# Mutating an antibody Fv against RegX3

The target was the response regulatory domain of the sensory transduction protein RegX3 from Mycobacterium tuberculosis.

Target sequence: SVLIVEDEESLADPLAFLLRKEGFEATVVTDGPAALAEFDRAGADIVLLDLMLPGMSGTDVCKQLRARSSVPVIMVTARDSEIDKVVGLELGADDYVTKPYSARELIARIRAVL

Starting Fv, numbered sequentially along each chain: VH: QVQLQESGPGLVKPSETLSLTCTVSGFSISGGLWHWVRQAPGKGLEWLGVISLSIPGYYNTPFTSRLTISVDTSKNQFSLKLSSVTAADTAVYYCARILGGGLDHWGQGTLVTVSS VL: EIVLTQSPDFQSVTPKEKVTITCRASQSVRNHLHWYQQKPDQSPKLLIKHASTLQSGIPSRFSGSGSGTDFTLTINSLEAEDAATYYCQQGFSSQYTFGQGTKLEIK

All structures and outcomes described here were computed, and none was measured in an experiment.

## Trial 1: heavy F27Q

Carrying heavy F27Q, the binder was predicted to interact with the target far more weakly than the starting design, which remained the running best. Heavy F27, in CDR-H1, had only grazed target S10, yet with glutamine there the complex could not be modelled with confidence. So marginal a contact does not explain so large a loss.

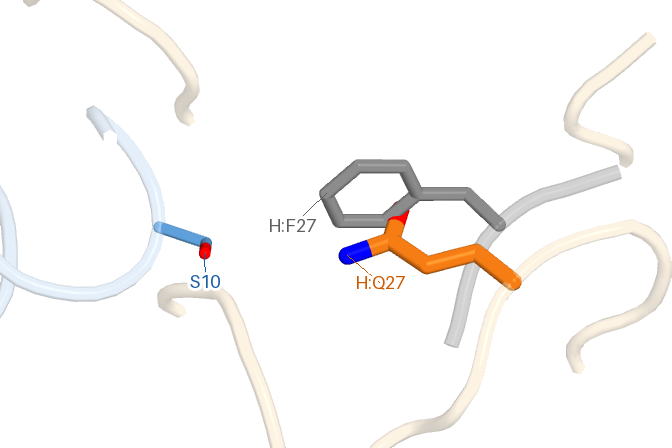
Heavy F27Q beside target S10, with the old side chain in gray, the new one in orange and target residues in blue. Dashes in these pictures mark polar contacts in a single prediction; only those that persist from model to model count as bonds in the text.

## Trial 2: heavy F27S

By the model's reckoning, the heavy F27S variant was about as good a binder as the running best, and it was not kept. Serine made no consistent contact with the target, so the phenylalanine's brush with target S10 seemed dispensable. The loss of the aromatic ring therefore could not by itself explain the glutamine result, since serine removed the same ring at no apparent cost.

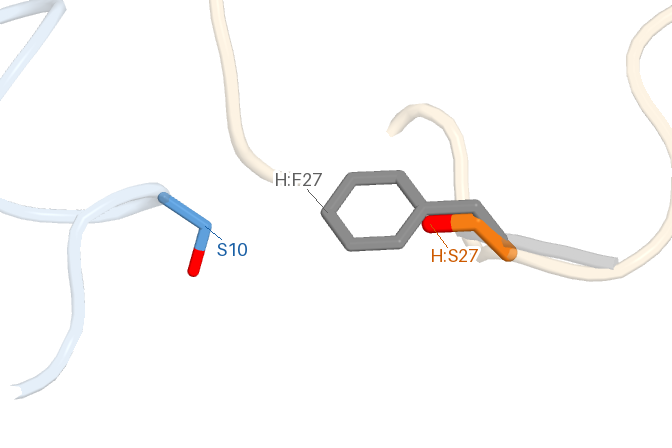
Heavy F27S beside target S10.

## Trial 3: light H32I

Predicted affinity after light H32I stood far below that of the running best, so the histidine stayed. Light H32, in CDR-L1, had made glancing contact with target R20, E25, A26 and T27, while the isoleucine variant had no reliable binding pose. This patch offers charged and hydrogen-bonding groups, which a branched, nonpolar side chain may have covered without satisfying.

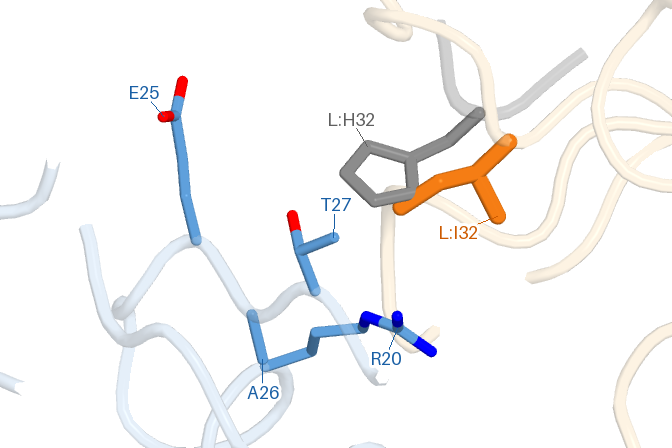
Light H32I with target R20, E25, A26 and T27.

## Trial 4: heavy L99E

The heavy L99E variant showed far poorer predicted binding than the running best and was dropped. Heavy L99, in CDR-H3, had rested against target E9 and S10, and after the mutation the model could not place the binder confidently. A plausible reason is that glutamate gave up the leucine's packing while bringing a negative charge toward the already negative target E9.

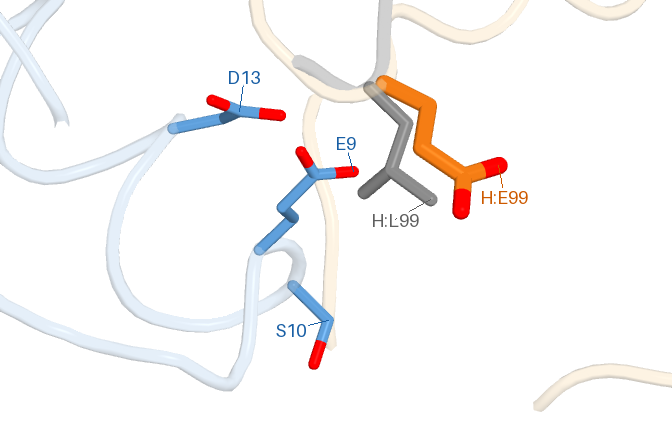
Heavy L99E with target E9, S10 and D13.

## Trial 5: light G91N

Taken on its own, light G91N appeared to favor predicted binding slightly, and the variant became the running best. The glycine, in CDR-L3, had hardly reached target R20, whereas light N91 formed a hydrogen bond to it through its backbone. Elsewhere, heavy I55 in CDR-H2 gained packing against target L18.

The new bond did not use the asparagine side chain. Glycine is unusually flexible, so replacing it may have steadied the loop in a shape that presented the main chain to the arginine.

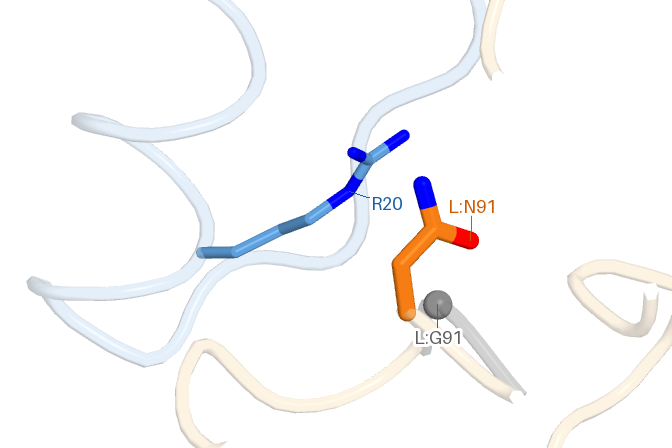
Light G91N beside target R20.

## Trial 6: light F92M

It would seem from the prediction that light F92M left affinity lower than that of the running best, and it was not kept. Both phenylalanine and methionine at this CDR-L3 position lay against target E25, so the contact changes were elsewhere. Light H32 lost the hydrogen bond it had by then formed with target E25 and gained one to the backbone of target A26, while heavy I55 lost its packing against target L18. A flexible methionine may have supported the surrounding interface less well than a rigid ring.

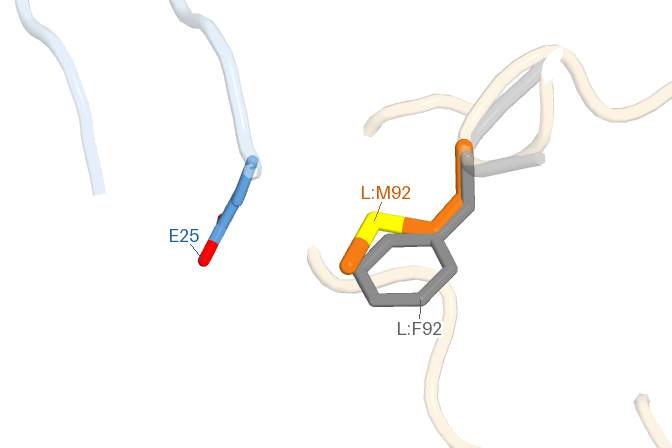
Light F92M beside target E25.

## Trial 7: heavy S52W

With heavy S52W, the binder formed a modelled interaction far weaker than that of the running best, and serine was retained. Heavy S52, in CDR-H2, had packed against target P14 in the starting design but now only skimmed it. The tryptophan variant yielded no trustworthy pose. Nearby heavy L33 and I55 also lay against that proline, so there may have been no room for a bulky indole.

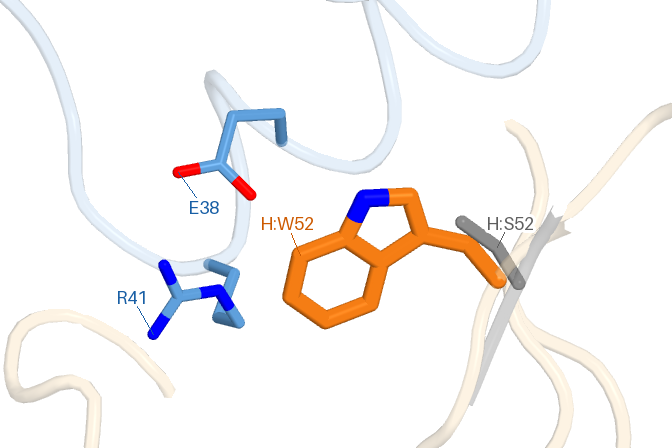
Heavy S52W, with the old binder laid onto the new pose and target E38 and R41 drawn.

## Trial 8: light R30N

The model judged the light R30N variant a stronger binder than the running best, and the mutation was carried forward with light G91N. Light R30, in CDR-L1, had packed against target E25 and formed a salt bridge with it, but had also sat close to the positive target R41. Asparagine kept the packing and made a hydrogen bond to target E25 without carrying a charge.

Relief from repulsion probably outweighed the lost salt bridge. The value of a charged residue depends on all the charges around it, and a neutral hydrogen-bond donor can suit a mixed patch better.

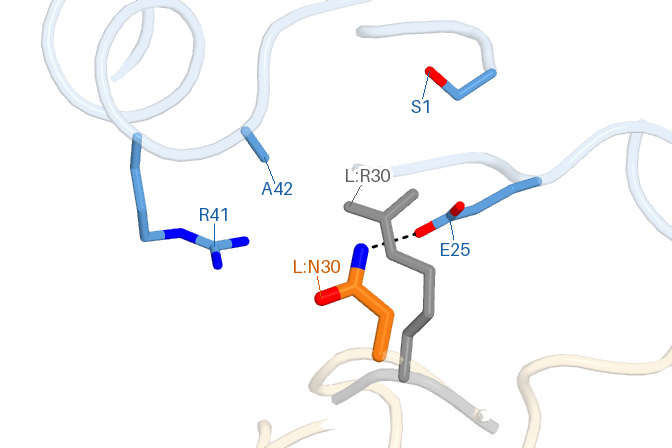
Light R30N with target S1, E25, R41 and A42.

## Trial 9: heavy G100H

Computed affinity after heavy G100H fell far below that of the running best, so the glycine stayed. The backbone of heavy G100, in CDR-H3, had formed a hydrogen bond to target D13, and with histidine no dependable arrangement of the complex emerged. Glycine allows close approaches and backbone angles that other residues find difficult, and either could have been needed here.

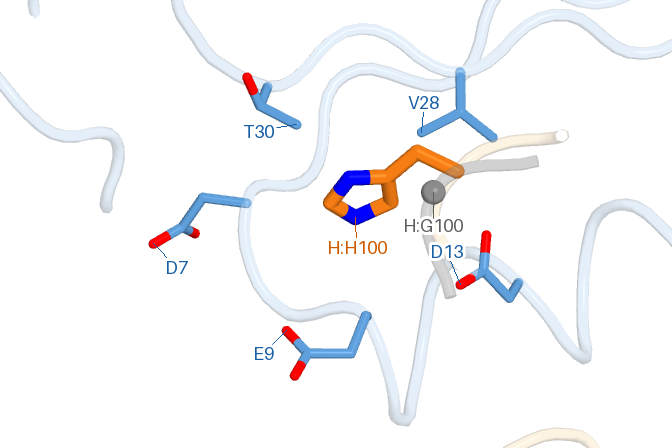
Heavy G100H with target D7, E9, D13, V28 and T30.

## Trial 10: heavy L99E

Made this time alongside light G91N and R30N, the heavy L99E variant showed poorer modelled binding than the running best and was set aside. The leucine's packing against target E9 and S10 disappeared, and the new glutamate sat close to the like charge of target E9. Heavy I98 gained packing against target D13, which evidently did not compensate. These contacts supported the repulsion that could only be suspected in trial 4.

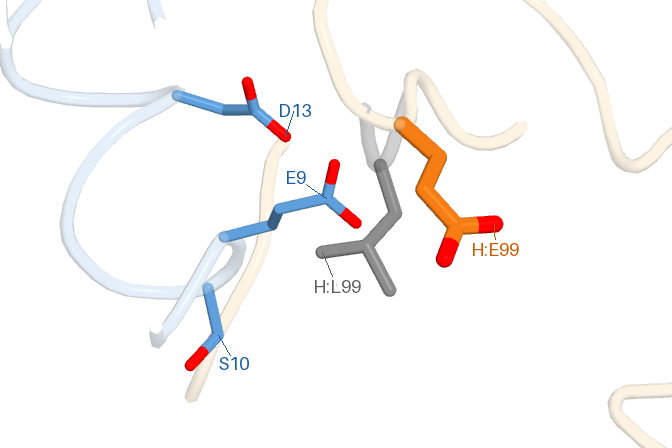
Heavy L99E near target E9, S10 and D13.

## Trial 11: light H32N

By itself, light H32N appeared to disfavor predicted binding, and the running best was unchanged. At this stage the histidine was hydrogen-bonded to target E25 and packed against target E25 and T27, whereas asparagine merely brushed target R20 and A26. Neighboring light N30 also lost both its hydrogen bond and its packing with target E25, although heavy I98 gained packing against target D13.

Since both a nonpolar and a polar replacement had fared worse, polarity alone did not seem enough. The reach and flat shape of the histidine ring may have helped hold CDR-L1 against the target.

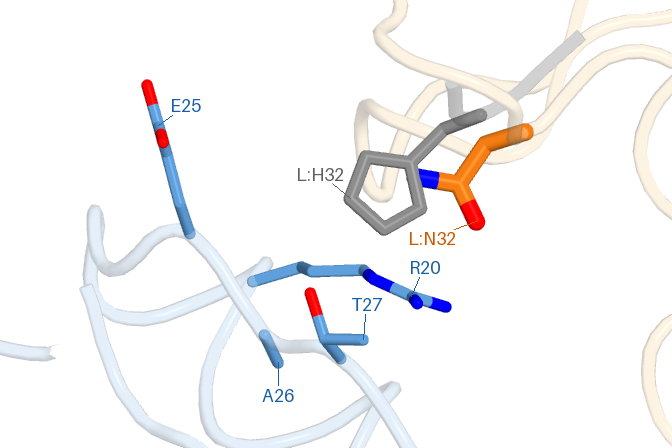
Light H32N with target R20, E25, A26 and T27.

## Trial 12: heavy I98Q

Heavy I98Q seemed to leave predicted affinity higher, and it joined light G91N and R30N in the running best. This CDR-H3 residue made only marginal contact with target D13, whether as isoleucine or as glutamine. The gain appeared further along the loop, where the backbone of heavy G101 formed a new hydrogen bond to target D13. Glutamine may therefore have acted indirectly, favoring a loop shape that brought more main chain to the aspartate.

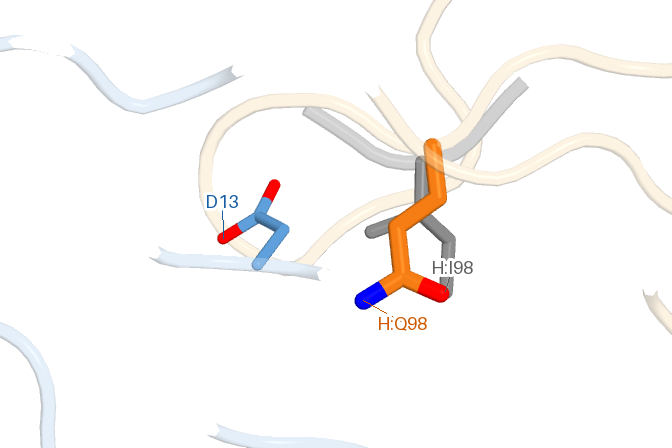
Heavy I98Q beside target D13.

## Trial 13: light F92Y

Carrying light F92Y, the binder formed a predicted interaction that roughly matched that of the running best, and phenylalanine was retained. Tyrosine lay against target E25 as phenylalanine had. The shared ring presumably did the useful work, with the added hydroxyl making no new bond to the target.

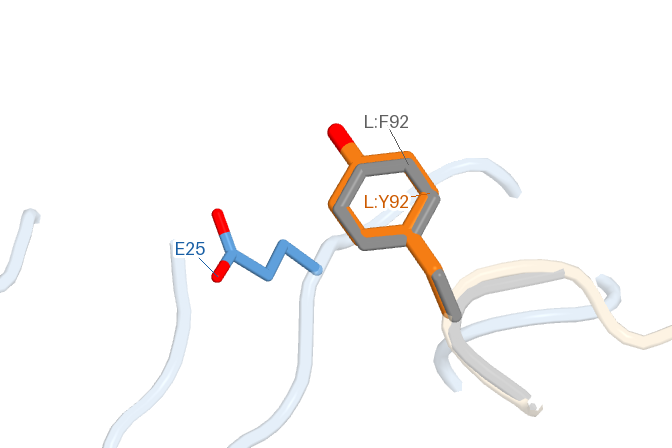
Light F92Y beside target E25.

## Trial 14: light F92M

In the model's estimate, the light F92M variant was a weaker binder than the running best, and it was not adopted. Methionine again preserved the packing against target E25. Light N31 also gained packing against target R41, light H32 a hydrogen bond to target T27, and light S94 packing against target R20.

These gains do not explain the poorer result, and they show why added contacts alone are an unsafe guide. Together with trials 6 and 13, the outcome suggested a preference for an aromatic ring at this position.

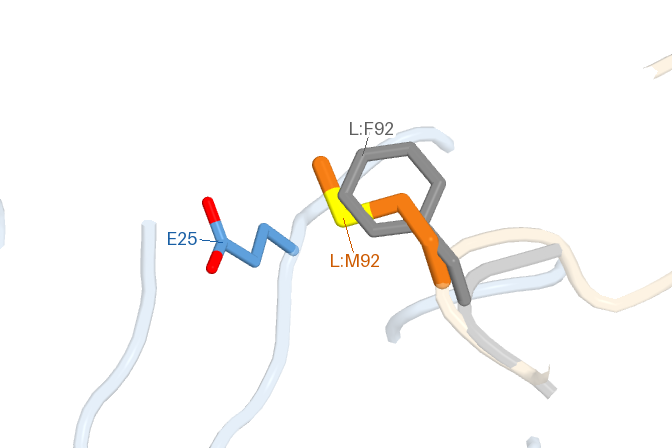
Light F92M next to target E25.

## The design with light G91N, light R30N and heavy I98Q

The overall best was the design from trial 12. It was predicted to bind far better than the starting design, although its interface was modelled with only moderate confidence.

Final Fv: VH: QVQLQESGPGLVKPSETLSLTCTVSGFSISGGLWHWVRQAPGKGLEWLGVISLSIPGYYNTPFTSRLTISVDTSKNQFSLKLSSVTAADTAVYYCARQLGGGLDHWGQGTLVTVSS VL: EIVLTQSPDFQSVTPKEKVTITCRASQSVNNHLHWYQQKPDQSPKLLIKHASTLQSGIPSRFSGSGSGTDFTLTINSLEAEDAATYYCQQNFSSQYTFGQGTKLEIK

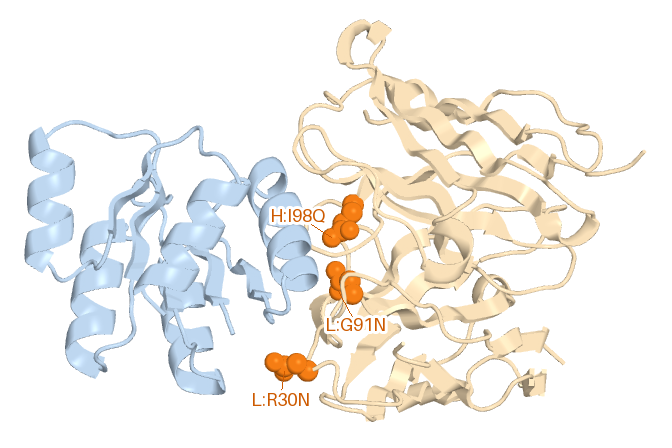
The whole final complex, with the target in pale blue, the binder in pale orange and the side chains of light N30, light N91 and heavy Q98 as orange spheres.

## What this target wants from a binder

The predictions favored nonpolar and aromatic cover over the helical surface at target P14, F17 and L18. Heavy L33, V50, I55 and Y58 gathered around target F17 together with light S94 and Y96, and heavy Y58 and light S94 also met target K21. None of these binder positions was mutated, so their importance was inferred from contacts alone.

Around that patch, the predictions favored hydrogen bonds from the binder's backbone: heavy G32 to target S10, heavy G100 and G101 to target D13, and light N91 to target R20. Glutamine at heavy 98 and, slightly, asparagine at light 91 helped, perhaps by shaping their loops. Leucine at heavy 99 supplied uncharged packing against target E9 and S10. Near target E25, the preferred side chains were a neutral hydrogen-bond donor at light 30, histidine at light 32 and an aromatic ring at light 92.

The predictions argued against negative charge beside target E9, positive charge beside target R41, and bulky replacements for heavy S52 or G100. They also disfavored isoleucine or asparagine at light 32, methionine at light 92, and glutamine at heavy 27, even though serine was tolerated there.